# Reading the interface of a minibinder against a DUF2642 protein

The starting design is a 92-residue minibinder that lays one strand alongside a strand of its target, a DUF2642 domain-containing protein from Bacillaceae. Every statement about binding here rests on scoring predicted structures, so structures and outcomes alike are computed, not measured.

Target sequence: MGLLFRSMLRNMQGTNTVITQVFTKCEETNLFGVTVVSVQENFVIFAGAGSGAGSVYYIRIGDILGIEL

Starting design: SEEEERRVRSLLRQMAQFPGVEPEVELVEDEESGRLSATVTLRKGGRELILYLDPATIEVALRLLIGSAERSGDEELAEAFRRLYEEWRARQ

This is the structural model for those sequences.
């Protein structure tokens, strides 16, 4: 199973799949309980779900270390 | 570098939440650059952790992950990372 990381995120775009945590280069900016809104050329737009609803996050793809589902 | 080490320490903390899990490791060509990246997937109890090692940091990250696995005595994890590292080197 050889999916590129960007393609994996793109497959989640618009699906309401909740990512429990996004790990970034700076631990302080890790995201919790988000969905993928849009995968752009150099960044991903995430939105908060549940208690984080209404929040929108712009994260450079190169800053993402991983995700937890 | 210090930034790279901090990133690896963060990854190690996340992996520690999946004790006794054999990782699925895969070397993939990054679509944008054509250079090699890697994914490491850990699955337990319906939870899934997917780690991304980008082309710019993959060598340093793998070396640090191997060292950490060896120090903790997790030989299955260390071997998985060693195999991935050797495959990465062979394709440079």

In the binder's third strand, E48, I50 and Y52 form backbone hydrogen bonds with target L69, I67 and L65, respectively. Its first helix rests against target F23, K25 and L65, while binder R13 and R47 form salt bridges with target E27 and E68.

Each mutant is made from and compared with the parent sequence, the best design so far. Residues belong to the binder unless marked as the target's.

## 1. E29->V

E29, in the first strand, has no steady contact with the target. What does valine do here?

Result: The substitution is predicted to weaken binding greatly, and the mutant cannot be placed on the target with confidence. The contacts do not explain the loss.

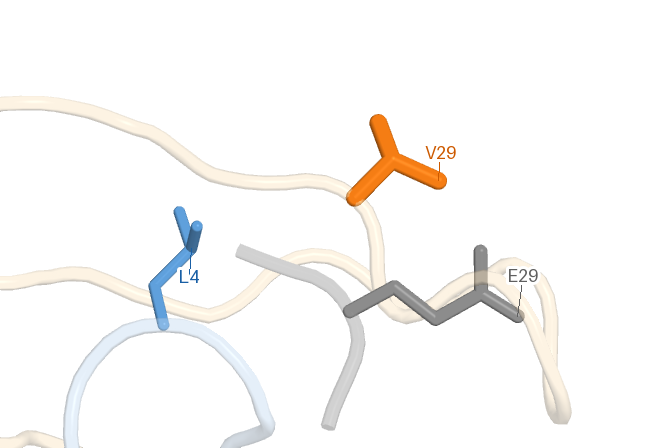
E29->V is shown with target L4, with the old side chain in gray, the new one in orange and the target in blue. Dashes in these pictures mark polar contacts in a single prediction; only those that persist from model to model count as bonds in the text.

## 2. E26->H

E26, also in the first strand, only grazes target M1. How does histidine compare?

Result: Predicted binding is essentially unchanged, so the parent sequence stays. H26 rests against target L4 and D30 gains a hydrogen bond to the backbone of target M1, without evident benefit.

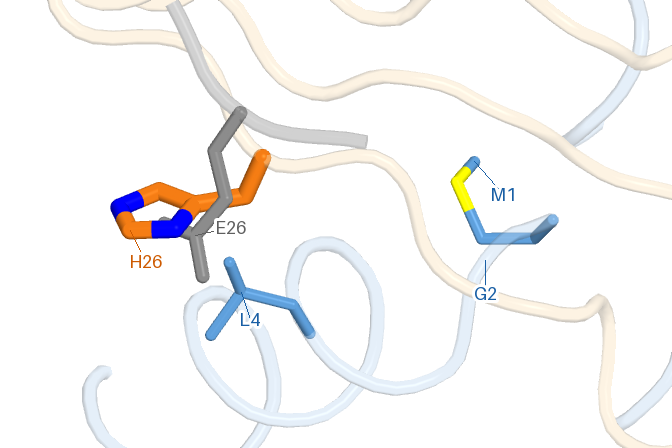
E26->H is shown with target M1, G2 and L4.

## 3. E31->V

Loop residue E31 makes no consistent target contact. What follows when it becomes valine?

Result: This is predicted to leave binding about the same, and E31 stays. V31 meets target L3 and E26 meets target L4, while R7 loses its packing against target K25, perhaps offsetting those gains.

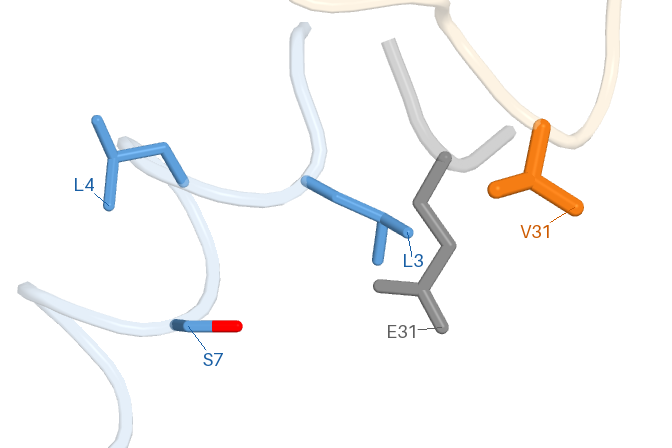
E31->V is shown with target L3, L4 and S7.

## 4. I50->K

I50, in the third strand, nestles against target F5, M8 and I67 and pairs with the backbone of the last. What is lysine's effect?

Result: Lysine is predicted to weaken binding and is dropped. No reliable arrangement of the complex emerges, probably because a charge is costly to bury among nonpolar side chains.

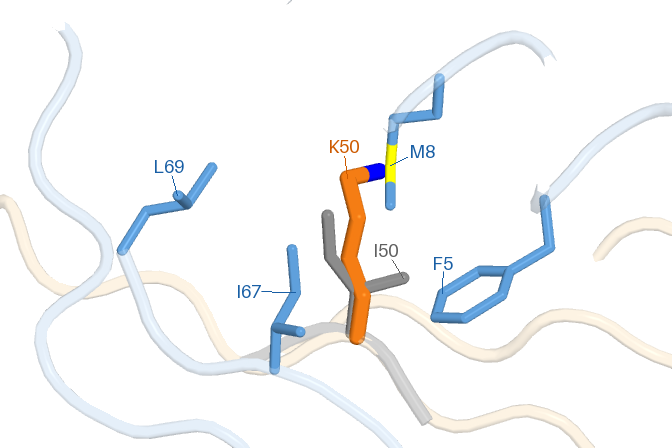
I50->K is shown with target F5, M8, I67 and L69.

## 5. V28->E

V28, in the first strand, lightly brushes target G2, L3 and L4. What happens with glutamate?

Result: Glutamate is predicted to strengthen binding greatly, and this mutant becomes the parent sequence. E28 packs against all three residues and hydrogen-bonds to the backbone of target L3 and L4. Nearby, E26 reaches target L4, and D30 and E31 hydrogen-bond to the backbone of target M1. The carboxylate likely caps the start of the target's helix, where backbone NH groups lack partners within the helix.

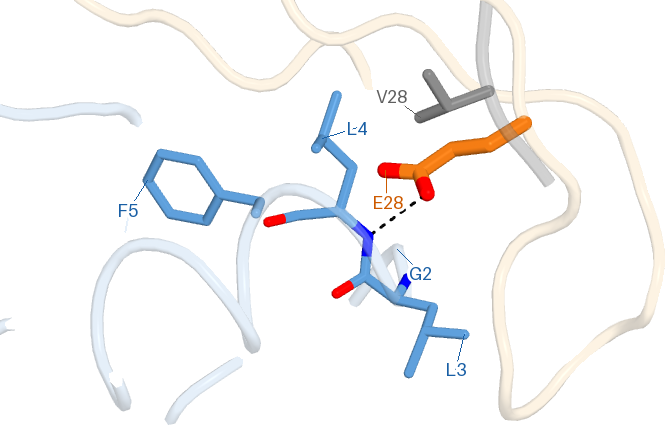
V28->E is shown with target G2, L3, L4 and F5.

## 6. R13->D

R13, in the first helix, forms a salt bridge with target E27. What does reversing its charge do?

Result: Little changes in predicted binding, and R13 is retained. D13 has no steady partner, and T39 loses contact with target L4. The salt bridge apparently contributes little, perhaps because water competes for both charges.

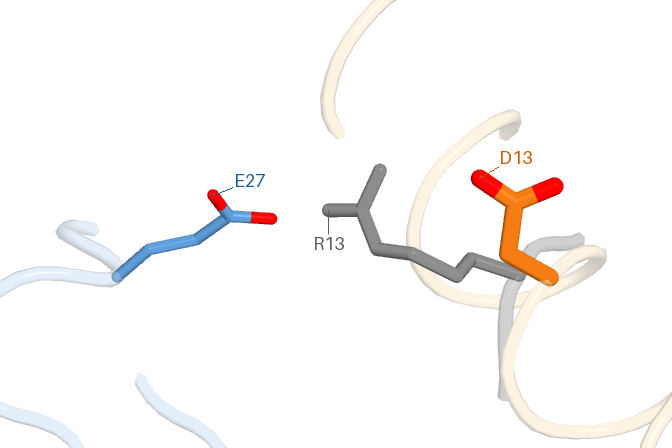
R13->D is shown with target E27.

## 7. Y52->F

In the current parent sequence, third-strand Y52 touches target M1, G2 and F5, hydrogen-bonds to the backbone of target G2 and pairs with target L65. How does phenylalanine fare?

Result: Removing the hydroxyl is predicted to weaken binding, so Y52 stays. Ring packing and strand pairing survive, but the bond to target G2 disappears. So do the bonds from D30 and E31 to target M1 and a salt bridge from E31 to target R6. The hydroxyl may hold the target's N-terminus in place for these neighbours.

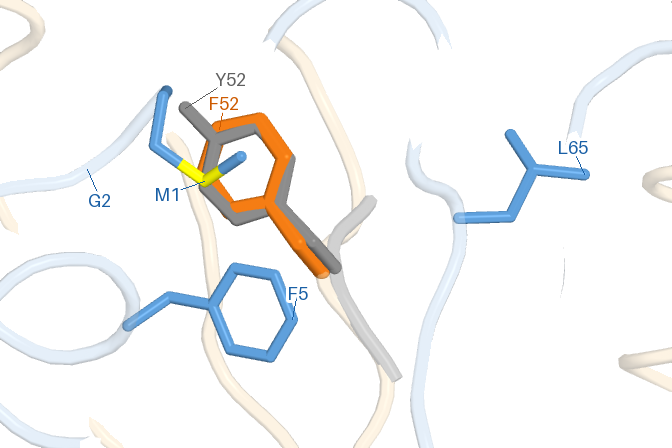
Y52->F is shown with target M1, G2, F5 and L65.

## 8. Y52->W

Y52 lies against target M1, G2 and F5, with hydrogen bonds to target G2 and L65. What about the larger tryptophan?

Result: This mutant is also predicted to weaken binding and is set aside. W52 keeps target M1, F5 and L65 but loses target G2 altogether, and E31 loses its backbone bond to target M1. Both replacements lack the bond to target G2, which suggests that an aromatic ring alone is insufficient.

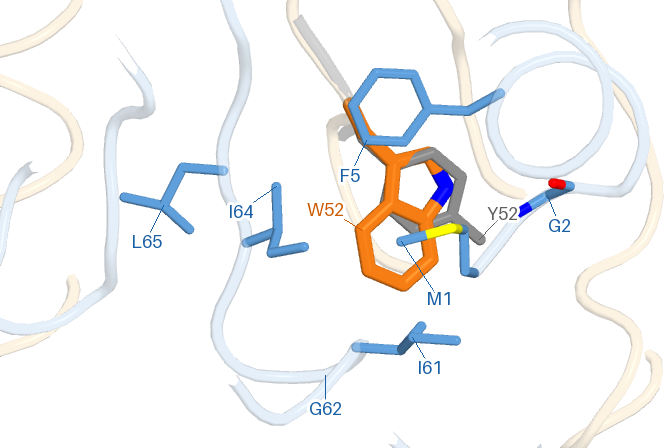
Y52->W is shown with target M1, G2, F5, I61, G62, I64 and L65.

## 9. E26->H

With E28 present in the first strand, E26 now lies against target L4. What does histidine do in this setting?

Result: Here it is predicted to strengthen binding, and H26 joins the parent sequence. It still touches target L4, while E28 stops packing against that residue, so the contacts offer no clear explanation. Positions 26 and 28 face the same side of the strand, and histidine may relieve a repulsion between glutamates that was absent with V28.

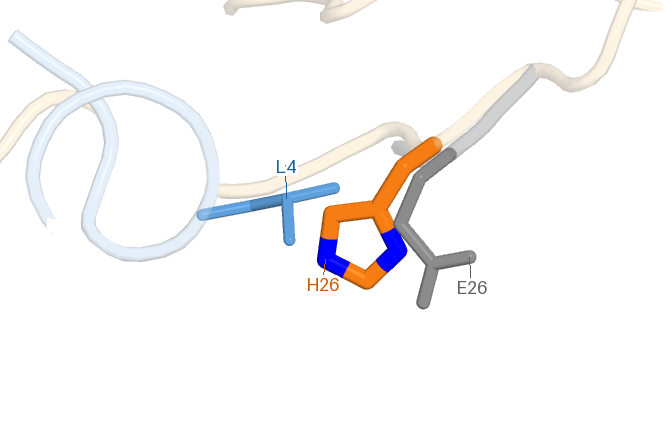
E26->H is shown with target L4.

## 10. L51->I

L51, in the third strand, only skims target L65 and G66. Does its isomer behave differently?

Result: Predicted binding holds about level, and L51 remains. I51 makes the same marginal contacts, so the branching of this side chain probably matters little.

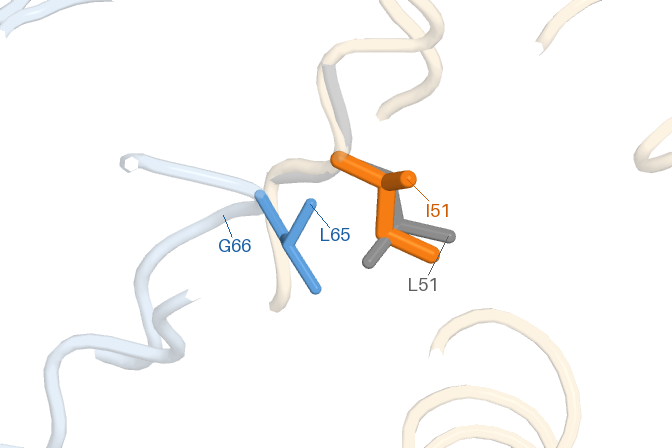
L51->I is shown with target L65 and G66.

## 11. E48->W

Third-strand E48 leans on target L69 and pairs with its backbone. What comes of placing tryptophan here?

Result: Tryptophan is predicted to weaken binding and is not kept. Both contacts persist, leaving the loss unexplained, though the bulky ring may suit this edge of the interface poorly.

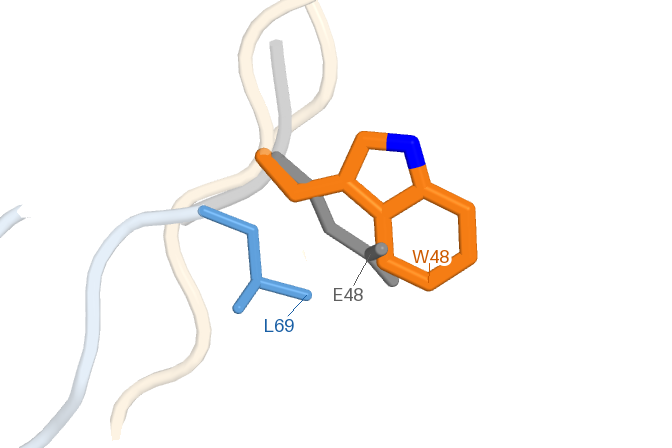
E48->W is shown with target L69.

## 12. D30->S

D30, in the first strand, sits against target M1 and hydrogen-bonds to its backbone. How does serine compare?

Result: The change is predicted to weaken binding, so D30 stays. S30 hardly reaches target M1, although E32 picks up a bond to that backbone. Aspartate's reach and charge probably suit the target's N-terminus better.

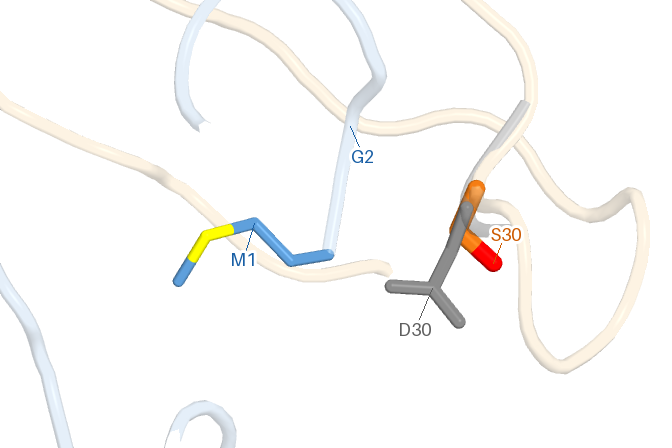
D30->S is shown with target M1 and G2.

## 13. Q14->R

Q14, in the first helix, rests on target F23. What is the effect of arginine?

Result: No clear change in binding is predicted, and the parent sequence stands. R14 keeps the packing and adds a salt bridge with target E68. R47 already pairs with that glutamate, which may make another positive charge redundant.

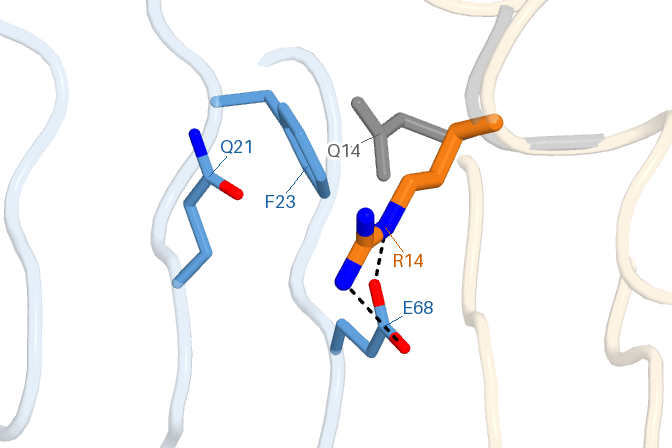
Q14->R is shown with target Q21, F23 and E68.

## 14. H26->W

First-strand H26 contacts target L4. What happens with a larger ring?

Result: The larger ring is predicted to weaken binding, and H26 is retained. W26 still touches target L4, and E28 even regains its packing there, so the contacts do not account for the loss. Histidine's smaller size or greater polarity may matter.

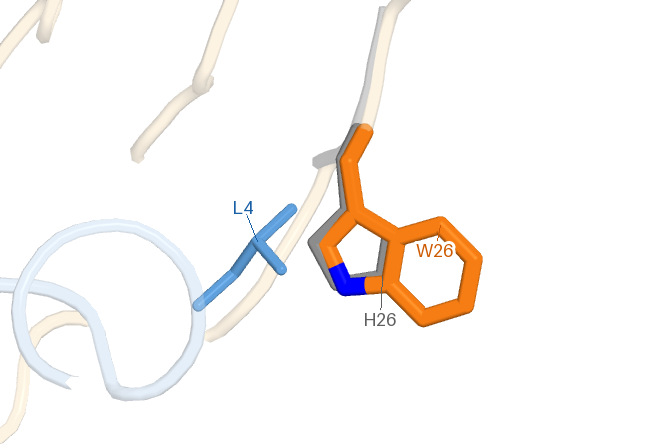
H26->W is shown with target L4.

## 15. V8->Y

V8, in the first helix, has no lasting contact with the target. What does tyrosine do there?

Result: Tyrosine is predicted to strengthen binding by a wide margin and is carried forward. Y8 packs against target L65, S10 gains contact with target F23 and a hydrogen bond to target N30, and Q14 bonds to target E68. Meanwhile R7 leaves target L65, and E31 loses its backbone bond to target M1. The ring likely reaches a nonpolar surface that valine cannot, settling the helix against the target.

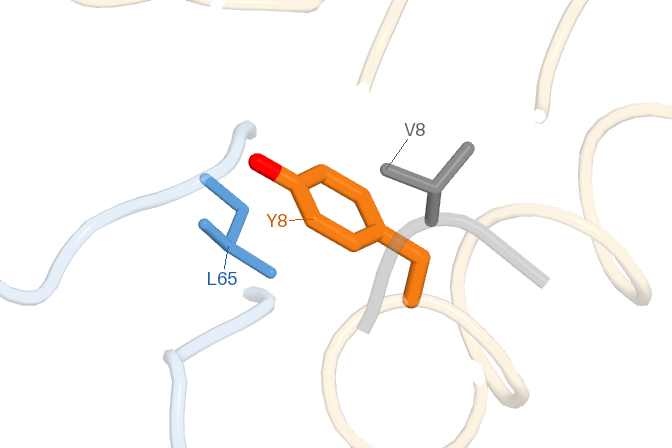
V8->Y is shown with target L65.

## 16. I50->V

Third-strand I50 sits among target F5, M8 and I67, pairing with the last through its backbone. How does the smaller valine fare?

Result: Binding is predicted to stay much the same, and I50 is kept. V50 preserves all these contacts. Taken with the lysine mutant, this suggests that nonpolar character matters more here than exact size.

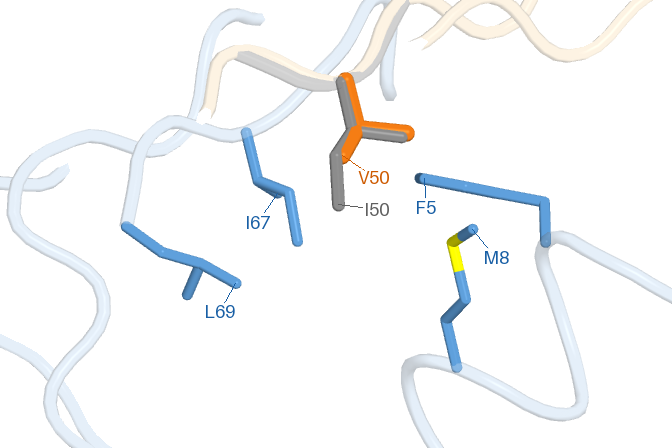
I50->V is shown with target F5, M8, I67 and L69.

## 17. Q14->N

Q14, in the first helix, now touches target F23 and E68 and hydrogen-bonds to the latter. What does a shorter amide do?

Result: Asparagine makes little difference to predicted binding, so Q14 stays. N14 still touches target F23 and bonds to both target Q21 and E68, while E31 loses its salt bridge with target R6. The position seems to tolerate several polar side chains.

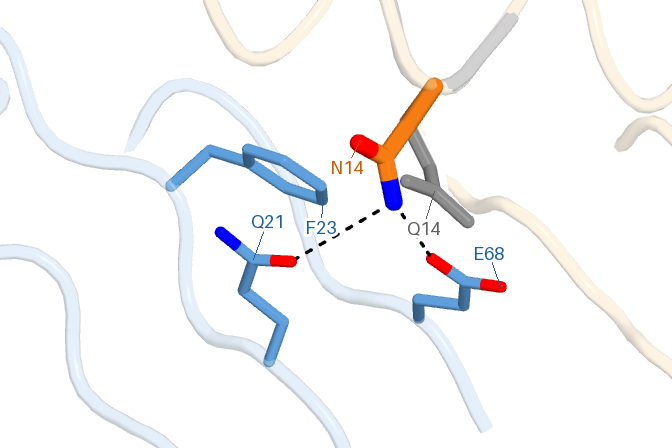
Q14->N is shown with target Q21, F23 and E68.

## The best design

The highest-ranked design carries V8->Y/E26->H/V28->E. Together these substitutions are predicted to strengthen binding greatly over the start, and the interface is modelled with confidence.

Final sequence: SEEEERRYRSLLRQMAQFPGVEPEVHLEEDEESGRLSATVTLRKGGRELILYLDPATIEVALRLLIGSAERSGDEELAEAFRRLYEEWRARQ

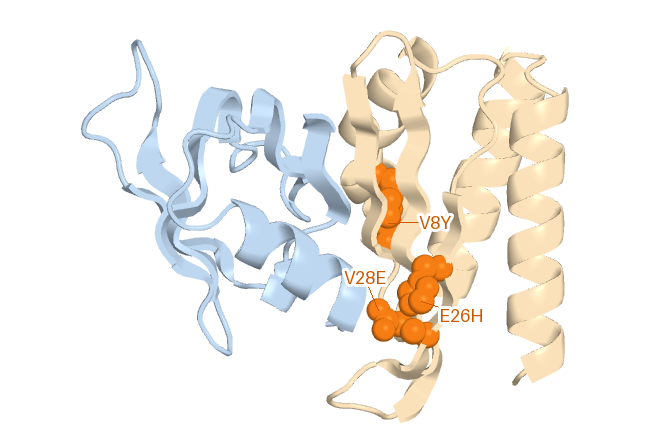
The whole final complex is shown with the target in pale blue, the binder in pale orange and the side chains of V8->Y/E26->H/V28->E as orange spheres.

## What this target wants from a binder

The predictions favor a strand that pairs with target L65, I67 and L69 through binder positions 52, 50 and 48. Position 50 suits isoleucine or valine against target F5, M8 and I67. Position 52 suits tyrosine, whose hydroxyl reaches the backbone of target G2.

At the target's N-terminus, they favor carboxylates that accept backbone hydrogen bonds: glutamate at 28 for target L3 and L4, and aspartate at 30 for target M1. With E28 present, histidine is the best residue tried at 26, beside target L4. On the binder's helix, they favor tyrosine at 8 against target L65, while salt bridges from positions 13 and 14 make little difference.

The predictions argue against lysine at 50, valine at 29, serine at 30, phenylalanine at 52 and tryptophan at 26, 48 or 52.